The target is a nucleotidyltransferase substrate binding protein of the HI0074 family, from unclassified Candidatus Dependentiae; the sequence may cover just one domain. The site lies mostly on helices, one near the start of the chain and another much further along, and includes nonpolar, polar and charged side chains.

Target: MERLNQKLASAQKALMRFEEALVKMEAQGEISDYELIRDSVIQRFEFTYEMTWRLLRLFLEKVKLVSLDQLTSPRQIFRVAAQVNILSSADLKIVSDIIEDRNKTTHTYDEEVAEEIAHKLRLYADFMKSIIEQTFLSYYYILRYDSVCAKSAHPEYFFEEKMYRGRIAVNNFW

The binder is a nanobody, with binding loops CDR1, CDR2 and CDR3.

Starting design: DVQLVESGGGLVQPGGSLRLSCAASESLLDLNAMAWYRQGPGEQRELVAVILSNGTTVYADSVKGRFTISRDNAKNMVYLLMSNLRPEDTAVYYCNRLLDEPWGQGTQVTVSS

Modelled complex:
């Protein structure tokens, strides 16, 4: 079983690489290498998107205890994430746009398609960043503090919860 | 390829204050959440404070109310202001992007009378 903190780190690294490429694309918009850089950024978007929903799936399964039967597609995963308040219902519009453009990346040999997607990538990166960071906050507090409700009858769980509560505090995230 | 260098540690008496600094070799603008960690003698490295990309801050219970994390994007700096220091705050303090590796050398903080 892959640990959630490993998935968090992988999604963050994918996002960092996506953002690095995005910055270069934004700075070089009229140079001869633009189309090559743009196509590379679109590939990093694809990978970051995949790592983001895989992170969400693992979090929903292991922390929110959602059955894998309800987590069978990225669209379902994001919808359940909204139900458990990782993202808002208003965010589901952005999710729909991301899913549509991710599916269109098989057509980025068409310059108009590639350019339409590229114009939205900053918005998509910012949104996925918020998802990854919200998942980190939820993981650090829920897994370490609230996952011990069944541990009230077990002294070792009380000790472990006390340790986790001493490691980090969340202001108003819950 | 971004280098992060911690500084500002030292010897201080209980109840004292220090400000740790984390300097980046390149821009850290709003790209990543940043964190401070610490490792005491014979202990595992623990998360102390986080500042998210949107400015939200999170603190370990042991330091809440005494420590403040902040960032100055114009100077590519992240800070940890430590107040009312206690002997148990003695550790090597590390700055990094949240959940990233590798680690720098850190900066030693020693709280002792």
């Amino acid at each position: 079983m892959e640990r959630l903190n490993q998935k968090l780190a992988s999604a963050q690294k994918a996002l960092m690489r996506f953002e690095e490429a995005l910055v270069k694309m934004e700075a070089q918009g009229e140079i001869s290498d633009y189309e090559l850089i743009r196509d590379s950024v679109i590939q990093r978007f694809e990978f970051t998107y995949e790592m983001t929903w895989r992170l969400l799936r693992l979090f929903l399964e292991k922390v929110k205890l959602v059955s894998l039967d309800q987590l069978t597609s990225p669209r379902q995963i994001f919808r359940v994430a909204a139900q458990v308040n990782i993202l808002s219902s208003a965010d589901l519009k952005i999710v729909s746009d991301i899913i549509e453009d991710r599916n269109k990346t098989t057509h980025t040999y068409d310059e108009e398609v590639a350019e339409e997607i590229a114009h939205k990538l900053r918005l998509y990166a910012d949104f996925m960043k918020s998802i990854i960071e919200q998942t980190f906050l939820s993981y650090y507090y829920i897994l370490r503090y609230d996952s011990v409700c069944a541990k009230s009858a077990h002294p070792e769980y009380f000790f472990e919860e006390k340790m986790y509560r001493g490691r980090i505090a969340v202001n108003n995230f819950w | 390829d971004v280098q992060l260098v911690e500084s500002g540690g030292g010897l201080v008496q209980p109840g004292g204050s220090l400000r740790l600094s984390c300097a980046a070799s390149e821009s850290l603008l709003d790209l990543n959440a940043m964190a401070w960690y610490r490792q005491g003698p014979g202990e595992q490295r623990e998360l102390v404070a986080v500042i998210l990309s949107n400015g939200t801050t999170v603190y370990a219970d042991s330091v809440k109310g005494r420590f403040t994390i902040s960032r100055d994007n114009a100077k590519n700096m992240v800070y940890l202001l430590m107040s009312n220091l206690r002997p148990e705050d003695t550790a090597v303090y590390y700055c990094n992007r949240l959940l990233d590796e590798p680690w720098g050398q850190g900066t030693q903080v020693t709280v002792s009378s």

Residues are numbered sequentially along each chain, without an antibody numbering scheme. All structures here are computed, and every effect on binding is judged from those models rather than measured. Each trial mutates the parent, meaning the best design so far. The first parent is the starting design, which the model cannot place reliably on the target.

## Trial 1: Position 99

What happens when L99E puts an acid into CDR3?

Prediction: The variant is a poorer predicted binder. A nonpolar side chain gives way to a charge that is costly to bury, but neither design docks convincingly, so no contact explains the loss. The parent stays.

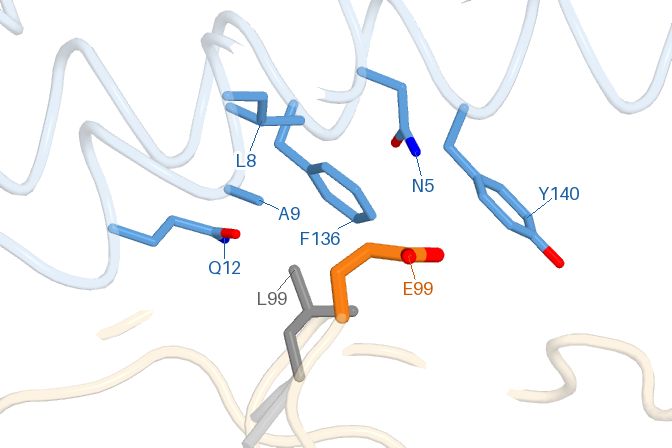
Binder mutation L99E near target L8, A9 and F136, with the old side chain gray, the new one orange and target residues blue. These views use one predicted model apiece and draw its polar contacts as dashes; the discussion ignores those that don't recur across predictions.

## Trial 2: Positions 33, 57 and 58

How does the nanobody fare with larger side chains from A33R in CDR1 and T57H and V58M in CDR2?

Prediction: It is predicted to bind more weakly. Its position on the target remains uncertain, and the three effects cannot be separated. None is kept.

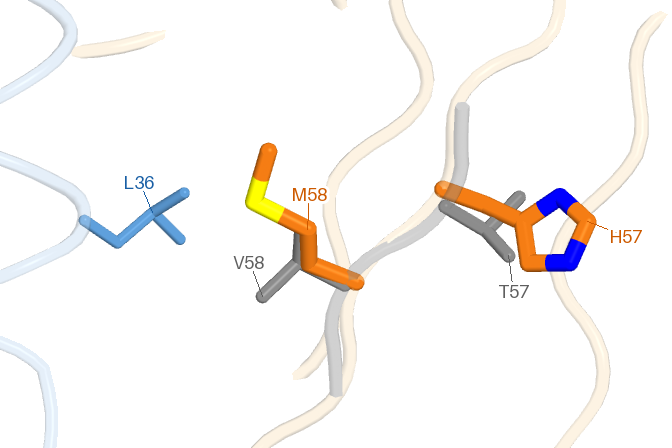
V58M and T57H near target L36, with the old binder laid onto the new pose.

## Trial 3: Positions 57 and 97

What about T57N in CDR2 together with R97L in CDR3?

Prediction: Predicted affinity decreases. Position 57 stays polar while 97 loses its positive charge, but there is still no dependable complex from which to read a cause. Both mutations are dropped.

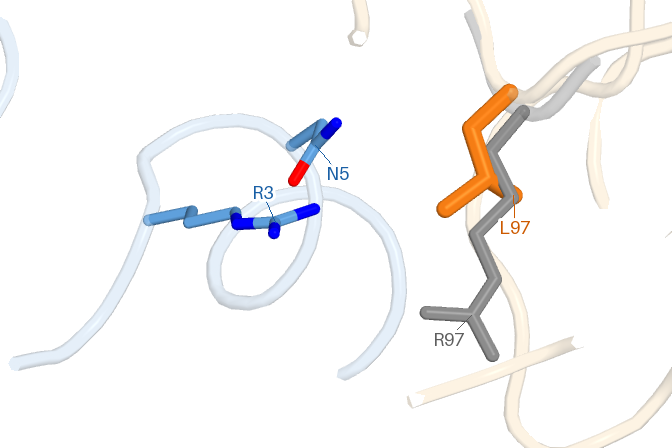
R97L near target R3 and N5, with the old binder laid onto the new pose.

## Trial 4: Positions 28 and 99

What follows from a small polar residue in CDR1, L28T, and an aromatic one in CDR3, L99F?

Prediction: This design is a better predicted binder and becomes the parent. It now has a credible pose, in which binder F99 rests against target L8, A9, F136 and F173, a nonpolar patch well suited to a phenyl ring. Binder T28 makes no lasting contact. That suggests the ring matters more, although the mutations are not tested apart.

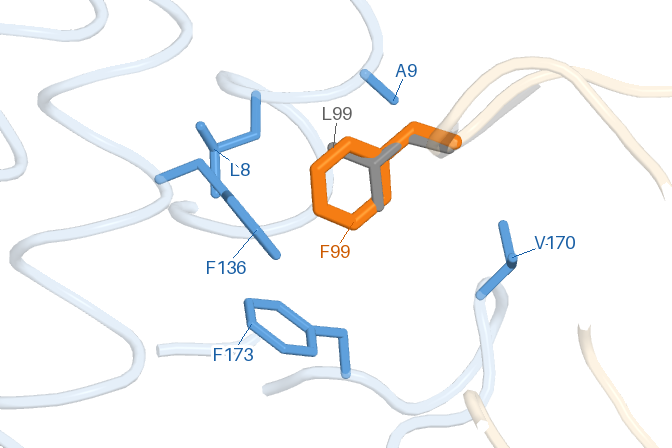
L99F among target L8, A9, F136, V170 and F173.

## Trial 5: Positions 53 and 97

What is the effect of shortening two side chains, with S53G in CDR2 and R97S in CDR3?

Prediction: Predicted affinity decreases sharply, and the parent stays. In the parent, S53 hydrogen-bonds to target E133 through both backbone and side chain, while R97 lies against target M16 and forms a salt bridge with E20. Glycine has no hydroxyl, and serine lacks arginine's reach and charge. Either loss could explain why the variant no longer docks reliably.

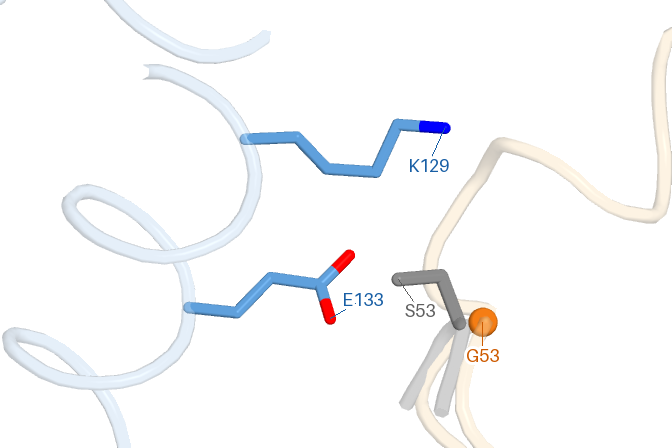
S53G beside target K129 and E133, with the variant laid onto the earlier design's pose.

## Trial 6: Positions 54 and 98

Where do N54S in CDR2 and L98F in CDR3 lead?

Prediction: The variant is a much poorer predicted binder and is set aside. The parent's N54 only grazes target E133, whereas its L98 sits against target F136. A rigid ring may not fit where leucine does, but with the pose now uncertain and two residues changed, that is a guess.

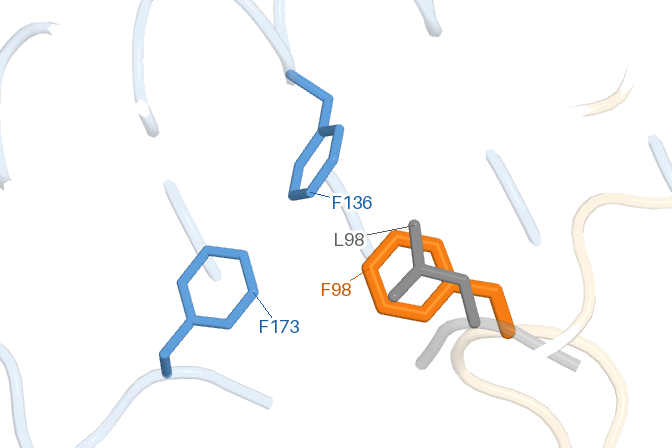
L98F beside target F136 and F173.

## Trial 7: Positions 57 and 97

What do two leucines do, T57L in CDR2 and R97L in CDR3?

Prediction: The nanobody is predicted to bind more weakly, so neither is kept. Binder T57 merely brushes target Y141 in the parent, while R97 engages M16 and E20 and seems to have more to lose. The variant gives no trustworthy pose to confirm this.

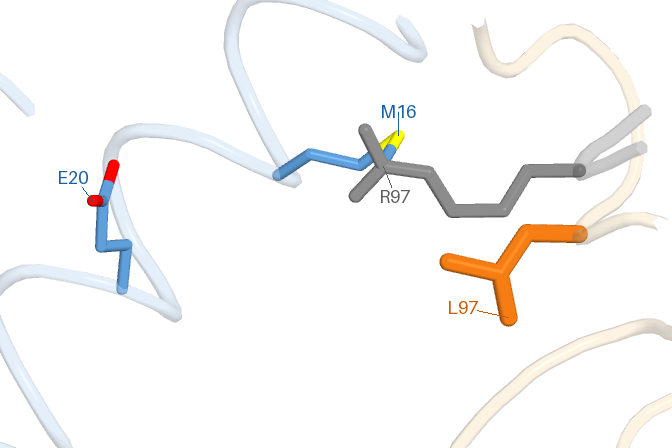
R97L beside target M16 and E20.

## Trial 8: Positions 52 and 99

And two tyrosines, L52Y in CDR2 and F99Y in CDR3?

Prediction: Predicted affinity decreases steeply, and the parent is retained. Its L52 lies against target E133 and F136, and its F99 occupies the nonpolar patch around L8. Tyrosine adds bulk at the first position and a hydroxyl that needs a partner at both. Either could be what unsettles the pose.

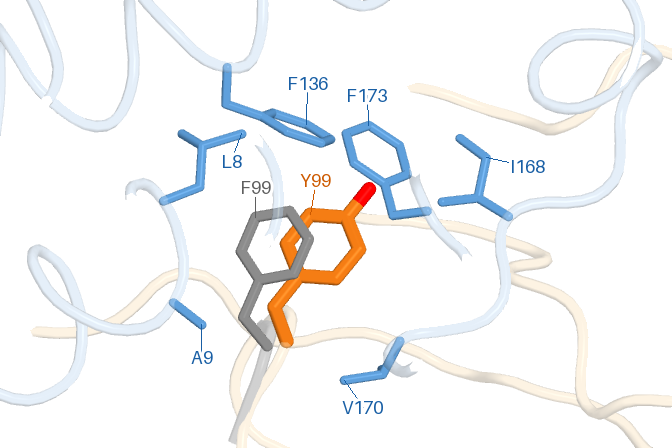
F99Y among target L8, A9, F136 and F173, with the variant laid onto the earlier design's pose.

## Trial 9: Positions 28 and 97

How does T28V in CDR1 combine with R97Y in CDR3?

Prediction: Predicted affinity is about unchanged, so the parent stays. Position 28 still has no stable contact. Binder Y97 keeps the packing against target M16 but gives up the salt bridge to E20. Elsewhere, binder N32 gains a hydrogen bond to target Q12, and binder L52 reaches L137. These gains may offset the lost charge pair.

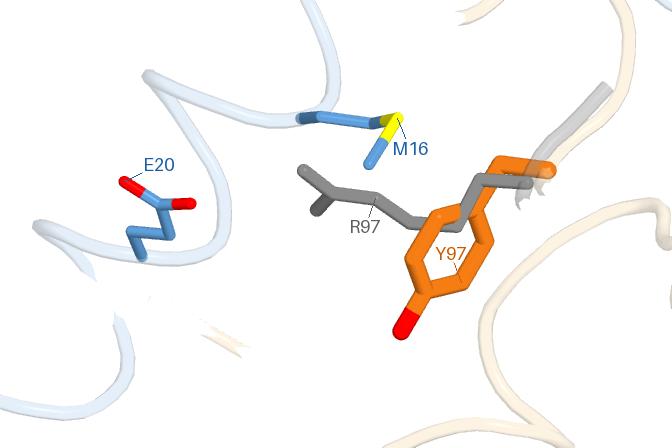
R97Y beside target M16 and E20.

## Trial 10: Positions 59 and 97

What comes of two valines, Y59V in CDR2 and R97V in CDR3?

Prediction: The result is a poorer predicted binder and is not carried forward. Position 59 keeps its hydrogen bond to target Y140, which uses the backbone and needs no ring. Binder V97 still meets target M16, without the salt bridge to E20. Smaller side chains may cover the surface less well, but either mutation could be responsible.

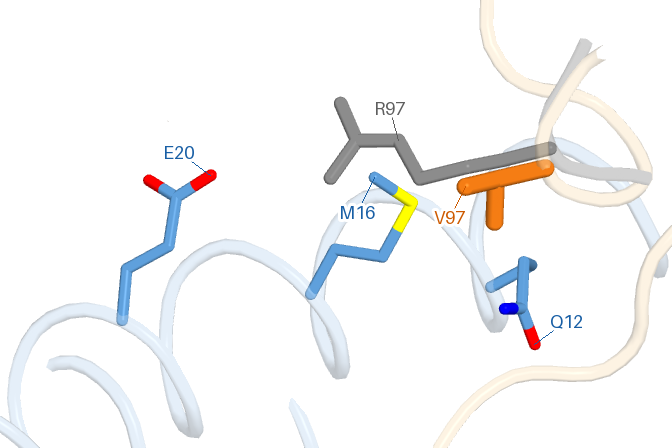
R97V near target Q12, M16 and E20.

## Trial 11: Position 97

What does R97L in CDR3 do on its own?

Prediction: The nanobody is predicted to bind far more weakly, and arginine stays. Its contacts with target M16 and E20 give way to an unreliable pose. Charge alone is an unlikely explanation, since the variant with neutral tyrosine holds level. A long or broad side chain may suit this spot, though the contacts do not explain why the valine variant keeps its pose and this one does not.

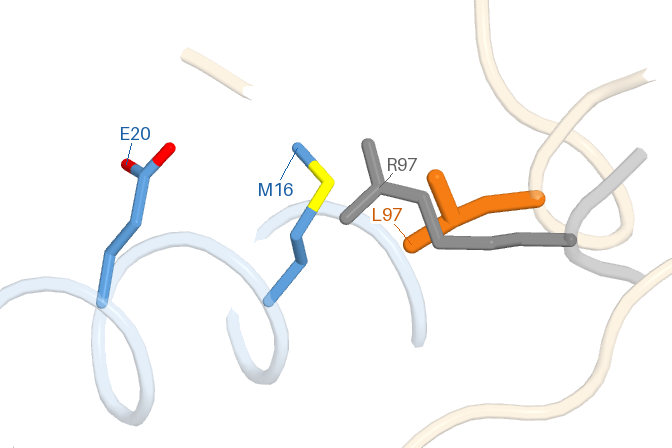
R97L next to target M16 and E20.

## Trial 12: Position 33

What changes when A33M lengthens a CDR1 side chain?

Prediction: Predicted affinity increases, making this the new parent. Alanine hardly reaches target Q12 and E133. Methionine packs against both and against F136, and its backbone hydrogen-bonds to Q12. The flexible, uncharged chain probably fills space between the helices. Binder V58 also gains contact with F136. The gain comes even though binder L31 loses a backbone hydrogen bond to target K129 and R97 loses its salt bridge to E20.

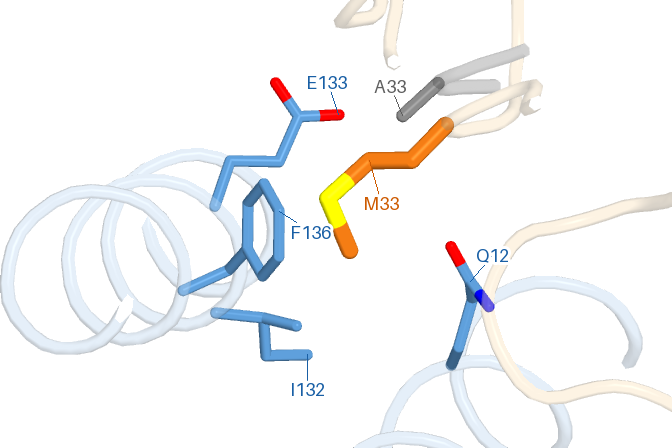
A33M among target Q12, I132, E133 and F136.

## Trial 13: Positions 32 and 100

What is the effect of N32Q in CDR1 with D100L in CDR3?

Prediction: The design is predicted to bind more tightly, and both mutations are kept. Binder N32 only skims target M16, whereas the longer glutamine hydrogen-bonds to E19. Binder D100 makes a glancing contact with target K13, whereas leucine settles against A9 and Q12. The pose shifts, parting binder R97 from M16 and F99 from F173, so the benefit cannot be assigned to one new contact.

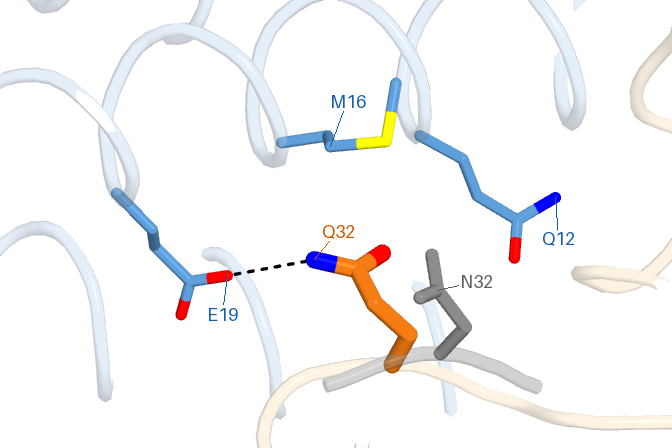
N32Q near target Q12, M16 and E19.

## Trial 14: Positions 30, 31 and 57

How do D30A and L31G in CDR1 play out alongside T57Q in CDR2?

Prediction: Together they give a better predicted binder, which takes over as parent. Positions 30 and 57 have no persistent target contact before or after. Binder L31 just grazes target K129, while G31 forms a backbone hydrogen bond to it, perhaps because glycine lets the loop bend closer. The pose moves again: binder R97 regains M16, and Q32 loses its bond to E19. The three mutations share the credit.

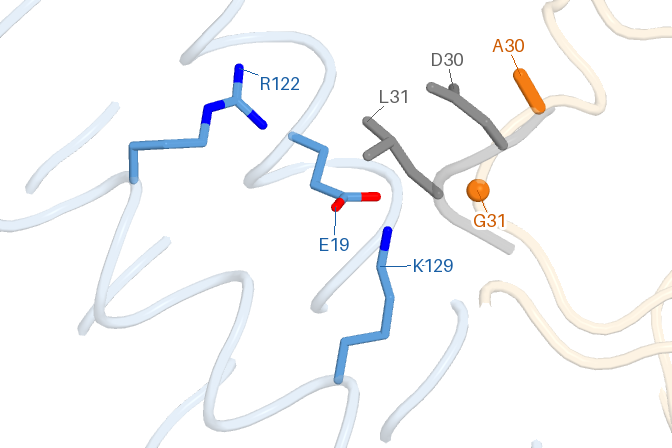
L31G and D30A near target E19, R122 and K129.

## Trial 15: Position 100

What happens when L100D returns aspartate to CDR3?

Prediction: Predicted affinity decreases, so leucine stays. In the parent, L100 lies against target A9 and K13. Aspartate forms a salt bridge with K13 but loses that packing, and the pose shifts. An exposed charge pair competes with water, and here it is probably worth less than covering alanine and the hydrocarbon part of lysine.

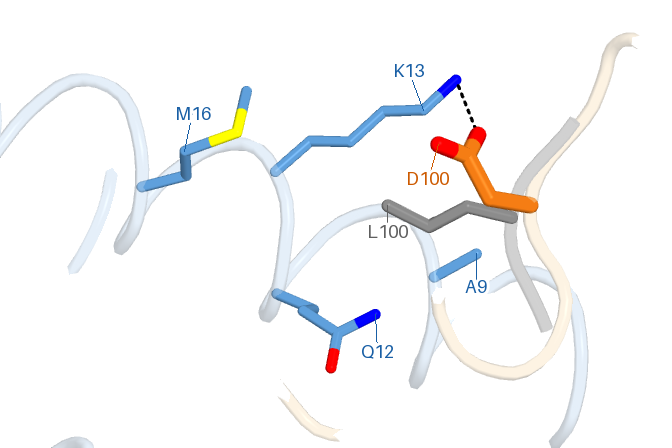
L100D near target A9, Q12, K13 and M16.

## Trial 16: Positions 52, 59 and 99

What do larger aromatics do, with L52Y and Y59W in CDR2 and F99W in CDR3?

Prediction: The variant is predicted to bind much more weakly and is discarded. In the parent, L52 meets target E133, F136 and L137, the Y59 backbone bonds to Y140, and F99 meets N5, L8 and F136. The variant has no settled pose, possibly through crowding. Since L52Y also appears in trial 8, neither result isolates the larger ring at 99.

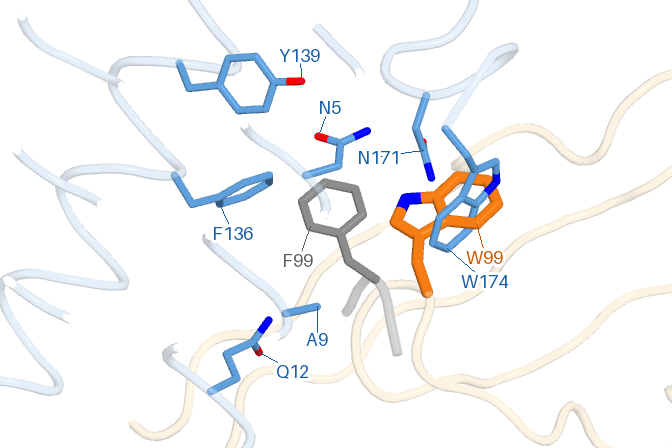
F99W near target N5, A9, Q12 and F136, with the variant laid onto the earlier design's pose.

## What the predictions favor

The best design comes from trial 14 and carries L28T, D30A, L31G, N32Q, A33M, T57Q, L99F and D100L. It is a far better predicted binder than the start, with a confidently modelled interface.

Final design: DVQLVESGGGLVQPGGSLRLSCAASESTLAGQMMAWYRQGPGEQRELVAVILSNGTQVYADSVKGRFTISRDNAKNMVYLLMSNLRPEDTAVYYCNRLFLEPWGQGTQVTVSS

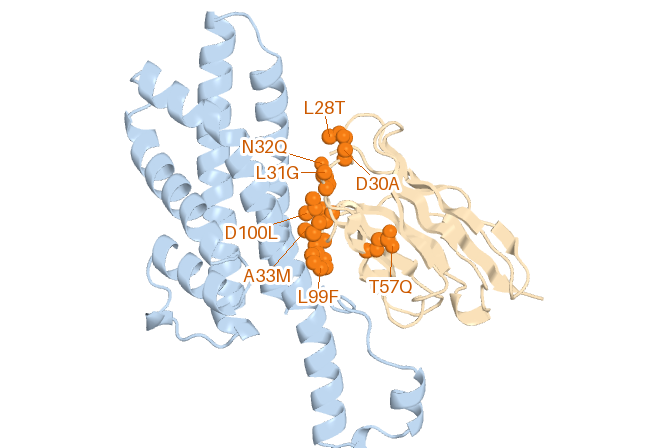
The final complex, with the target pale blue, the binder pale orange and side chains that differ from the start as orange spheres.

The predictions favor uncharged packing around target F136, supplied by binder M33, V50, L52, L98 and F99. Beside this core, binder L100 covers target A9 and K13, Q32 and R97 lie against M16, and V58 meets Y140. Single mutations support methionine over alanine at 33, leucine over aspartate at 100, and arginine over leucine at 97, where tyrosine also seems tolerated. Support for phenylalanine at 99 and glycine at 31 comes from combined changes.

Polar contacts complete the modelled interface. Binder S53 uses its hydroxyl and backbone to bond with target E133, and framework D61 pairs with target R144. The backbones of binder G31, Y59 and L98 bond to target K129, Y140 and Q12, respectively.

The predictions argue against acids at 99 or 100 and against leucine at 97. More tentatively, they disfavor bulkier rings at 52, 98 and 99 and losing the hydroxyl at 53. Where close packing competes with an added salt bridge, as at position 100, they favor the packing.